Mutating a minibinder against a fungal N-terminal domain

A lone histidine sits on a loop at the edge of a mostly helical site on the target, a fungal N-terminal domain-containing protein from leotiomyceta. The binder is a 63-residue minibinder with two helices. Nothing here was measured: structures and effects on binding all come from computation.

Target sequence: MSFGFSSGNFIAAIELANRIRKEFVNAPGQFKAISDEVRGLSITLQDIDINLSDHELNDQQQIRLQEISSSCRNVLNELEETARKYQVLEYKGGSLSIKAKRVWKRLNLEPEDIRKLRDRITSNVLLLSTFLGEISSQIITEAKRGIDQLNQKQNDQE

Starting binder: DELAARLLRSARRLLRRIRAFRRAKKSDDDDDDEEEFIDYLKRALKEIEEDQEIFEELKKLAA

Co-folded model of the target and the binder:
């Protein structure tokens, strides 16, 4: 039986985020900001990878992390595909045409589909940060309980 | 994001120190230093709780 697989899915999300970030570095007009937004997601994913291990998460927390990782991968893939559809990025490995670059440089509006996907990136960053906060709260509660037990023994001796 | 990671690192470090202290306490000789170390643990917890409060306020603003 294979795990479905929190660490593989999670590493894949980090790798995908880094690739997508690089693709948007030279995006035209306001879409260059997408590179920074995806970088924020990548950094948050890496913070979890560095600071958590599977041994510290219970089964429900591992499932939750896997769900968030899958959400990150889904939104990044959809963002890439949608950006190619609107010629914000060129389809299938080409360079963005000079004509498309000129159009987007002058246009102040972005497609609603892309805006929604950027909002979902921000939402996933918040979900990851909230997940870290929930783990931290659990550990803080354990620390409080441990200190209280030590105090209780000390008070009993006096 | 950086706050969340820092909060987690600090909380994990504190819990590890509490657990190590409990293991060492099973030997019974160094009781005079226990009060000072417990006071250190309390101060560390208070600082972590202050960071947790800031994180929770930032989370409210993001919602």
């Amino acid at each position: 039986m294979s795990f479905g697989f929190s660490s593989g899915n999670f590493i894949a999300a980090i790798e995908l985020a880094n690739r997508i970030r690089k693709e948007f570095v030279n995006a035209p007009g306001q879409f260059k900001a997408i590179s920074d937004e995806v970088r924020g997601l990548s950094i948050t994913l890496q913070d979890i990878d560095i600071n958590l291990s599977d041994h510290e998460l219970n089964d429900q927390q591992q499932i939750r992390l896997q769900e968030i990782s899958s959400s990150c991968r889904n939104v990044l893939n959809e963002l890439e595909e949608t950006a190619r559809k609107y010629q914000v990025l060129e389809y299938k490995g080409g360079s963005l045409s000079i004509k498309a670059k000129r159009v987007w440089k002058r246009l102040n509006l972005e497609p609603e589909d892309i805006r929604k996907l950027r909002d979902r990136i921000t939402s996933n960053v918040l979900l990851l940060s909230t997940f870290l906060g929930e783990i931290s709260s659990q550990i803080i509660t354990e620390a409080k309980r441990g200190i209280d037990q030590l105090n209780q023994k000390q008070n009993d001796q006096e | 994001d950086e706050l969340a990671a820092r909060l987690l690192r600090s909380a994990r470090r504190l819990l590890r120190r509490i657990r190590a202290f409990r293991r060492a306490k099973k030997s019974d000789d160094d009781d005079d230093d226990e009060e000072e170390f417990i006071d250190y643990l309390k101060r560390a917890l208070k600082e972590i709780e202050e960071d947790q409060e800031i994180f929770e306020e930032l989370k409210k603003l993001a919602a």

Each mutant is made from the best design so far, called the template, and is compared with it. Mutations are always in the binder. The first template is the starting binder, which the model cannot place on the target with confidence.

Q: Arg22, in helix 1, has no reliable contacts while the binder's placement is uncertain. What does Arg22His do?

A: The score hardly moves, and the template stays. With histidine the binder still has no dependable position.

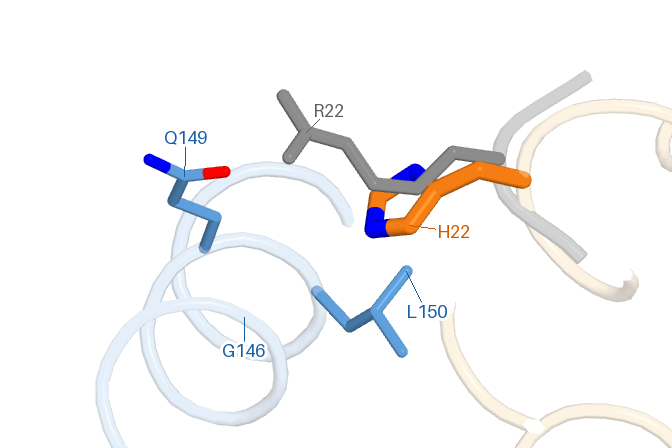
Arg22His near target Gly146, Gln149 and Leu150, with the old side chain gray, the new one orange and target residues blue. These views use one predicted model apiece and draw its polar contacts as dashes; the text counts only contacts that most of the models share.

Q: What does Arg22Gln do at the same position?

A: This mutant is superior by the score and becomes the template. The binder now docks confidently, with Gln22 against target Leu150. A neutral, flexible side chain may suit this spot better than a long cation or a ring.

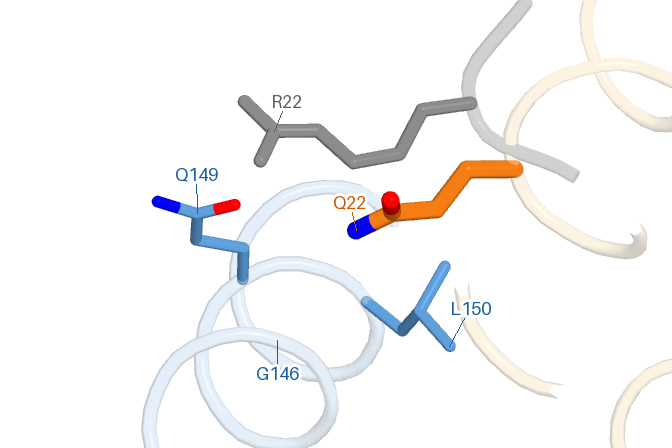
Arg22Gln with target Gly146, Gln149 and Leu150.

Q: Asp28, in the binder's loop, has no lasting contact with the target. How does Asp28Gly fare?

A: It is predicted to be advantageous and is kept. Gly28 makes no lasting contact either, and binder Glu49 loses its packing against target Lys144, so the contacts do not explain the gain. Glycine may ease the turn between the helices.

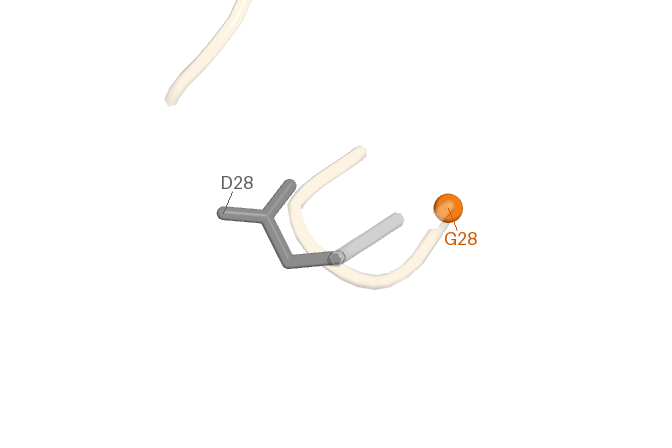
Asp28Gly, with no target residue close enough to draw.

Q: Glu49, in helix 2, forms a salt bridge with target Lys144. What follows from Glu49Ala?

A: The mutant is predicted to bind far more weakly and is dropped. The model can no longer place the binder confidently. Alanine cannot pair with lysine, which suggests that the charge pair helps position this template.

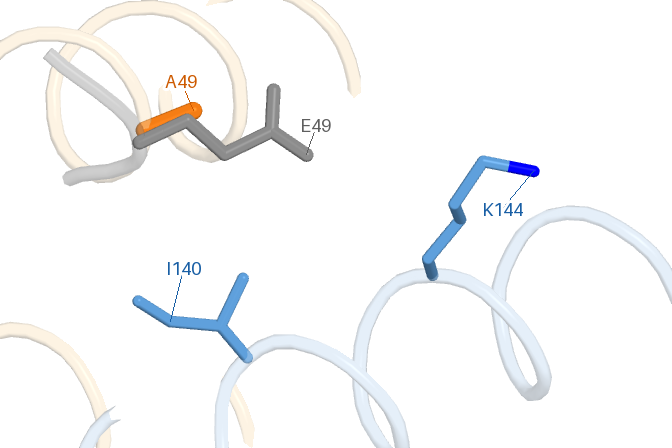
Glu49Ala with target Ile140 and Lys144.

Q: Lys59, late in helix 2, rests against target Thr130. What is the effect of Lys59Val?

A: It is expected to enhance affinity and joins the template. Val59 only grazes Thr130, and binder Arg12 loses a contact with target Glu56. A short nonpolar group may suit these uncharged surroundings, though the contacts show no clear gain.

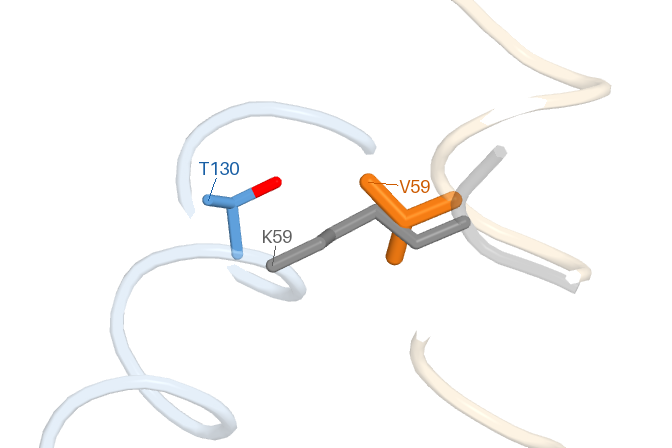
Lys59Val with target Thr130.

Q: Ile48, in helix 2, lies against target Ile140. How does Ile48Tyr compare?

A: It is inferior by the score and is set aside. Tyr48 still meets Ile140 and hydrogen-bonds to the backbone of target Ser136, while binder Leu45 also reaches Ile140. However, binder Leu7, Gln22 and Gln52 lose their packing against target Ser136, Leu150 and Ile140, respectively. The large ring probably shifts the helices, costing more than its hydrogen bond returns.

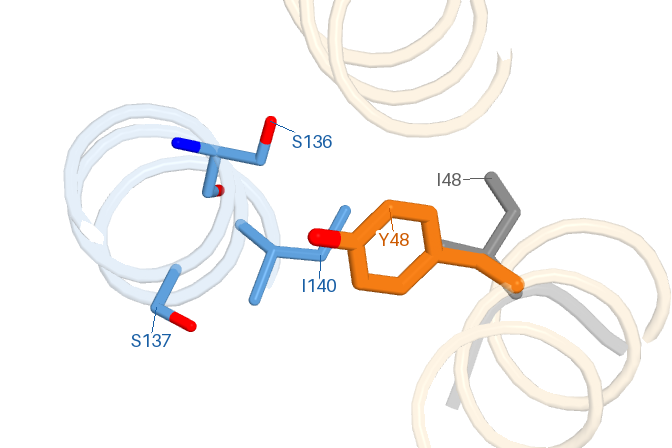
Ile48Tyr with target Ser136, Ser137 and Ile140.

Q: Ala5, in helix 1, touches target Asp47. What happens with Ala5Ser?

A: The mutation is predicted to be tolerated, without a gain, so Ala5 remains. Serine keeps the contact and adds a hydrogen bond to Asp47, while binder Asp1 loses one to target Ser129. The two changes may cancel.

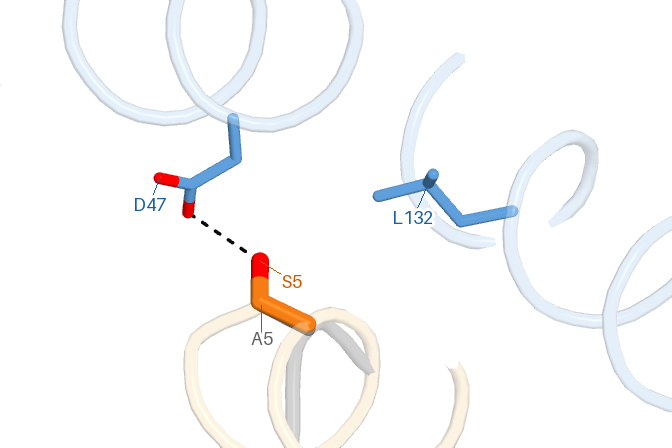
Ala5Ser with target Asp47 and Leu132.

Q: Leu14, in helix 1, sits against target Ala143. What does Leu14Trp do?

A: It is predicted to be severely damaging and is discarded. The binder's placement becomes uncertain. A small alanine lets a partner helix approach closely, probably leaving too little room for tryptophan.

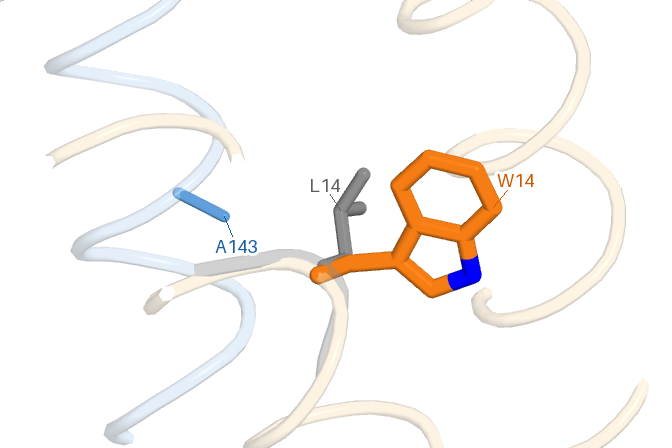
Leu14Trp with target Ala143.

Q: Phe55, in helix 2, covers target Gly133. What comes of Phe55Leu?

A: Predicted binding is about the same, and Phe55 stays. Leucine only brushes Gly133. Binder Val59 gains contact with target Leu126, and binder Asp1 reaches target Thr44 but loses its hydrogen bond to target Ser129. These adjustments may offset the smaller side chain.

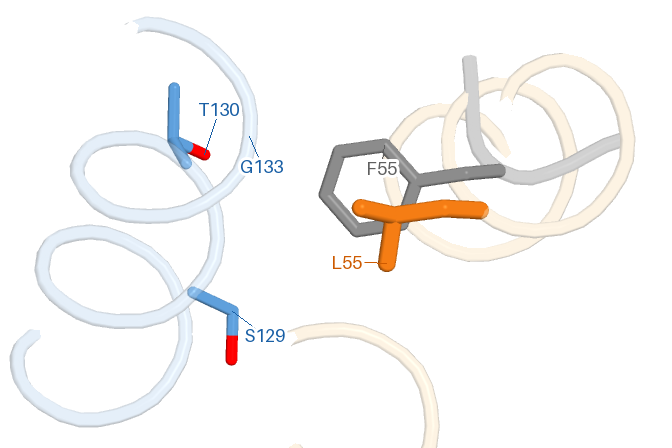
Phe55Leu with target Ser129, Thr130 and Gly133.

Q: In helix 1, Leu8 contacts target Asn51, Leu52 and Ile135, with a backbone hydrogen bond to target Ser136. Ile18 lies on target Ala143, Gly146 and Ile147. How does Leu8Phe + Ile18Val fare?

A: The mutant is predicted to bind more tightly, and both mutations are carried forward. Phe8 keeps leucine's contacts and adds target His55, Leu132 and Ile139, while Val18 gives up Ala143. Binder Ala11, Glu35 and Lys42 gain packing against target Ile140, Gln154 and Asn151, respectively. Binder Asp1 loses its hydrogen bonds, and Arg9 its packing against target Asn51. The ring plausibly fills a largely hydrophobic pocket, although this mutant cannot separate the two effects.

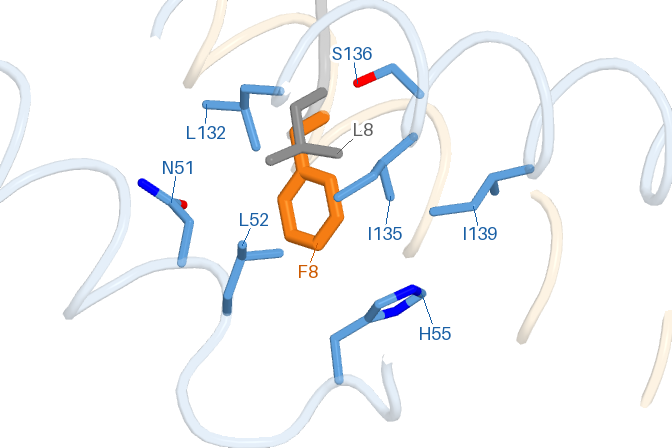
Leu8Phe with target Asn51, Leu52, His55, Leu132, Ile135, Ser136 and Ile139.

Q: Ala5 touches target Asp47, and Leu15, also in helix 1, meets target Ile139, Glu142 and Ala143. What about Ala5Arg + Leu15Ile?

A: The pair is expected to reduce affinity sharply, and neither mutation is kept. Yet Arg5 and binder Arg9 both form salt bridges with Asp47, and Ile15 retains leucine's partners, so the contacts do not account for the drop. Crowding by arginine or a poorer fit of the β-branched isoleucine could be responsible.

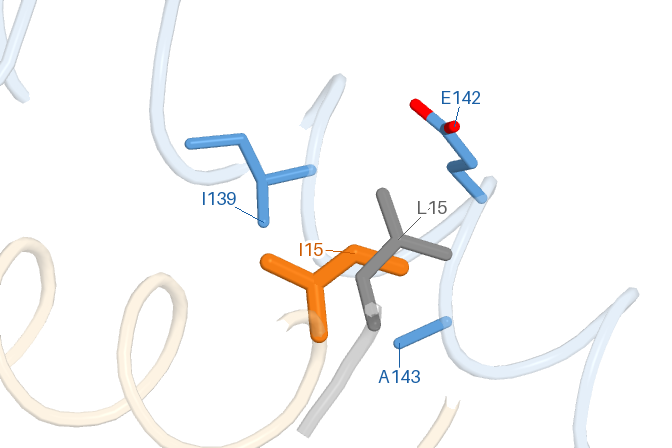
Leu15Ile with target Ile139, Glu142 and Ala143.

Q: Val18 lies on target Gly146 and Ile147, and Leu41, in helix 2, also meets Ile147. What results from Val18Ile + Leu41Ala?

A: The score is essentially level, so the template stands. Ile18 regains target Ala143, Ala41 still touches Ile147, and binder Phe37 reaches target Leu150. Binder Ala11, Glu35 and Lys42 lose interactions with target Ile140, Gln154 and Asn151, respectively. Growth on one helix may balance shrinkage on the other.

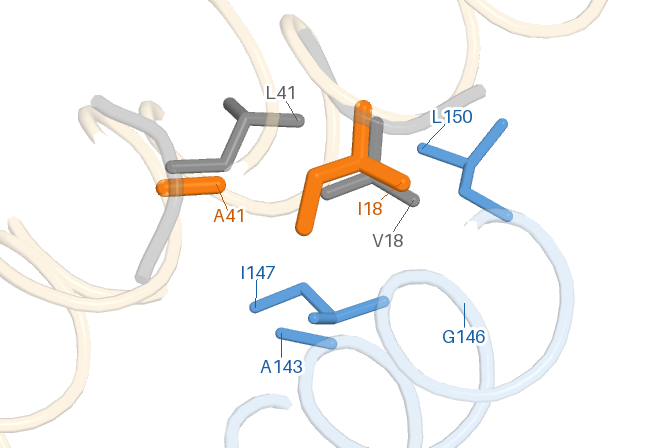
Val18Ile + Leu41Ala with target Ala143, Gly146, Ile147 and Leu150.

Q: Ser27, at the end of helix 1, has no persistent target contact. What does Ser27Lys do?

A: It is predicted to be neutral and is not adopted. Lysine finds no steady partner either, probably because the position is too far from the target.

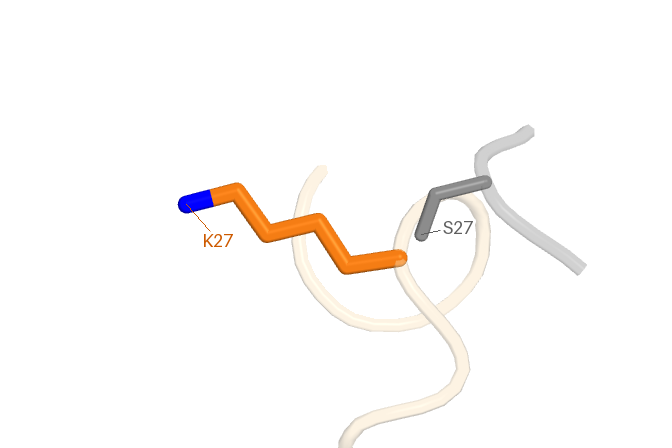
Ser27Lys, with no target residue near enough to show.

Q: Arg9, in helix 1, hydrogen-bonds to target Asn51. How does Arg9Phe compare?

A: Weaker binding is predicted, and Arg9 is retained. Phenylalanine makes only glancing contact with Asn51. Its ring cannot replace the hydrogen bond, which likely matters on this polar edge.

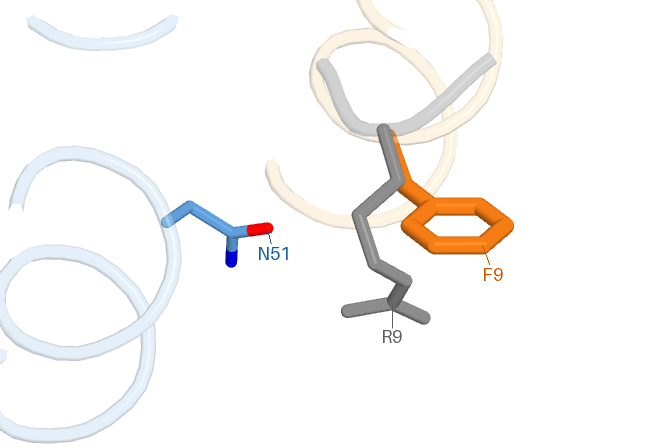
Arg9Phe with target Asn51.

Q: Ile48 lies against target Ile140. What is the effect of Ile48Val?

A: It is predicted to be tolerated, leaving the template unchanged. Valine keeps the Ile140 contact, though binder Arg19 loses its salt bridge with target Glu142. Taken with the tyrosine result, this suggests that the position suits a compact aliphatic group.

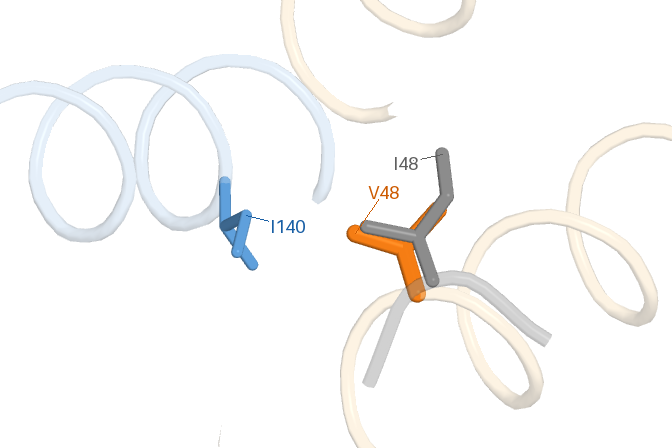
Ile48Val with target Ile140.

Q: Phe21, in helix 1, leans on target Leu150. What happens with Phe21Tyr?

A: The two designs are about equal by the score, and Phe21 stays. Tyrosine leans on Leu150 too, so the shared ring seems to supply the contact, with the hydroxyl adding little.

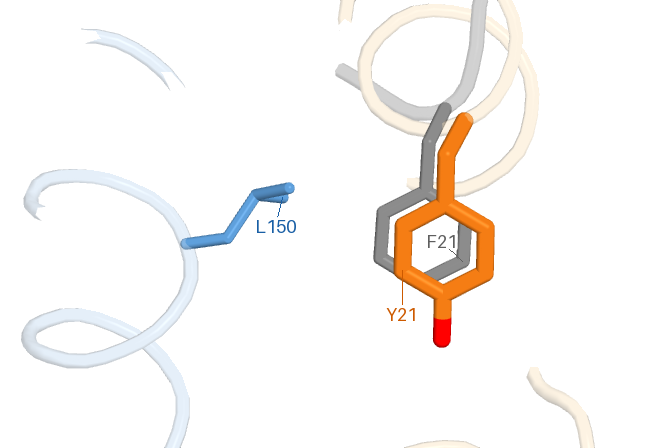
Phe21Tyr with target Leu150.

Q: Arg12, in helix 1, hydrogen-bonds to the backbone of target Asn51 and forms a salt bridge with target Asp54. What follows from Arg12Asn?

A: It is expected to reduce affinity and is rejected. Asn12 touches Asn51 but makes neither bond, and a new salt bridge from binder Arg9 to target Asp47 does not compensate. Arginine's reach and charge both appear useful here.

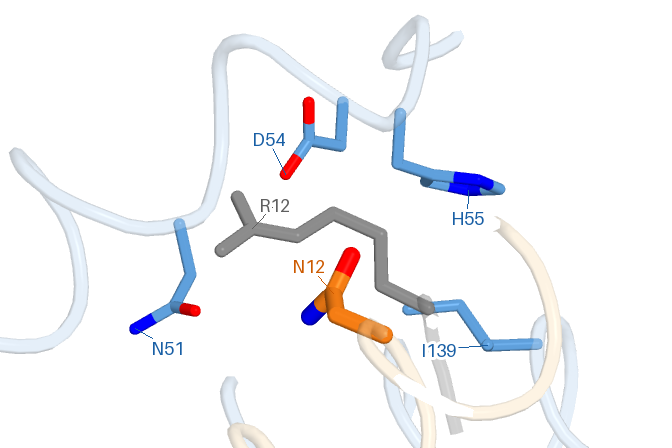
Arg12Asn with target Asn51, Asp54, His55 and Ile139.

Q: Glu2, in the binder's N-terminal loop, just skims target Asp47, and Glu34, in helix 2, has no stable target contact. How does Glu2Thr + Glu34Gln fare?

A: This mutant is superior by the score and becomes the template. Thr2 hydrogen-bonds to Asp47 through both backbone and side chain. Gln34 lightly touches target Gln154 and Gln157, and binder Arg9 settles against target Asn51. Replacing a like charge beside Asp47 with a hydrogen-bond donor is a plausible cause, but neither mutation was tested alone.

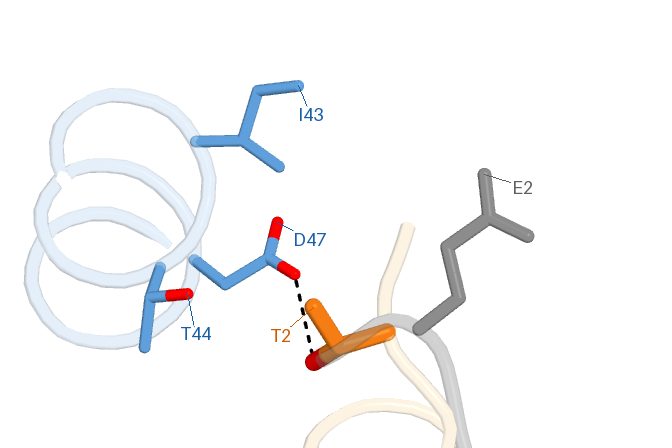
Glu2Thr with target Ile43, Thr44 and Asp47.

Q: In helix 1, Leu7 rests on target Ser136 and Arg9 on target Asn51. What does Leu7Val + Arg9Met do?

A: The mutant is predicted to bind more weakly and is not kept. Val7 scarcely reaches target Ser136 and Ile140, while Met9 still meets Asn51. Binder Ala11 loses target Ile140, and binder Gln52 trades its hydrogen bond to target Ser137 for one to the backbone of target Gly133. Looser packing at position 7, lost polarity at position 9, or both may be the cause.

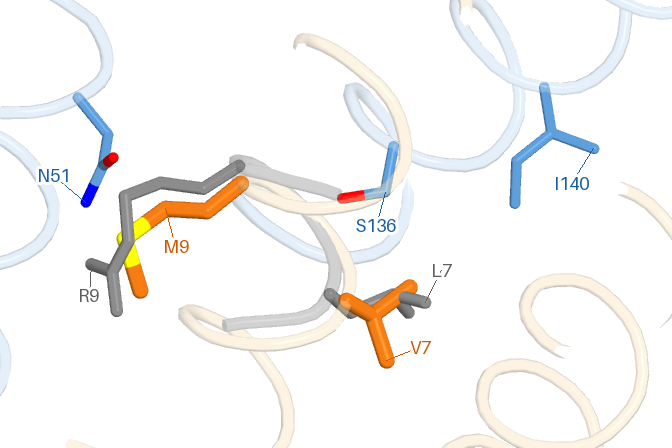
Leu7Val + Arg9Met with target Asn51, Ser136 and Ile140.

The best design overall carries Glu2Thr + Leu8Phe + Ile18Val + Arg22Gln + Asp28Gly + Glu34Gln + Lys59Val. It is far superior to the start by the score, and its interface is modelled with confidence.

Final binder: DTLAARLFRSARRLLRRVRAFQRAKKSGDDDDDQEEFIDYLKRALKEIEEDQEIFEELVKLAA

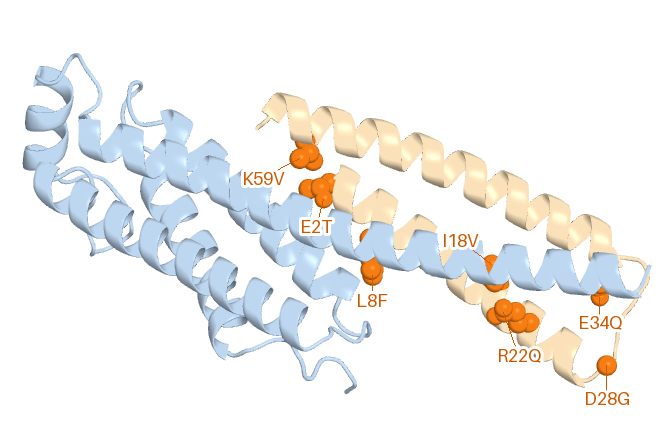
The whole final complex, with the target pale blue, the binder pale orange and side chains that differ from the start as orange spheres.

The predictions favor a binder that lays nonpolar side chains along the target helix running through Ile139, Ile140, Ala143, Ile147 and Leu150. Binder Leu14, Leu15, Val18, Leu41, Leu45 and Ile48 supply moderate aliphatic bulk. An aromatic ring at binder position 21 meets target Leu150, and binder Phe8, introduced alongside Val18, fills the pocket by target Leu52, His55, Leu132 and Ile135. Binder Phe55 and the short Val59 cover the region from target Leu126 to Gly133.

At the edges, the predictions favor matched polar groups. Binder Thr2 donates hydrogen bonds to target Asp47, Arg9 lies by target Asn51, Arg12 pairs with target Asp54, and the neutral Gln22 meets target Gln149 and Leu150. Binder Glu49 is worth keeping, since an earlier template depended on it, although its salt bridge to target Lys144 is not among the final contacts.

The predictions argue against large rings at binder positions 14 and 48, nonpolar replacements for Arg9, shortening Arg12, and the combination Ala5Arg + Leu15Ile. They also caution against trusting a new hydrogen bond or salt bridge on its own, since several mutants gain one with no rise in predicted affinity.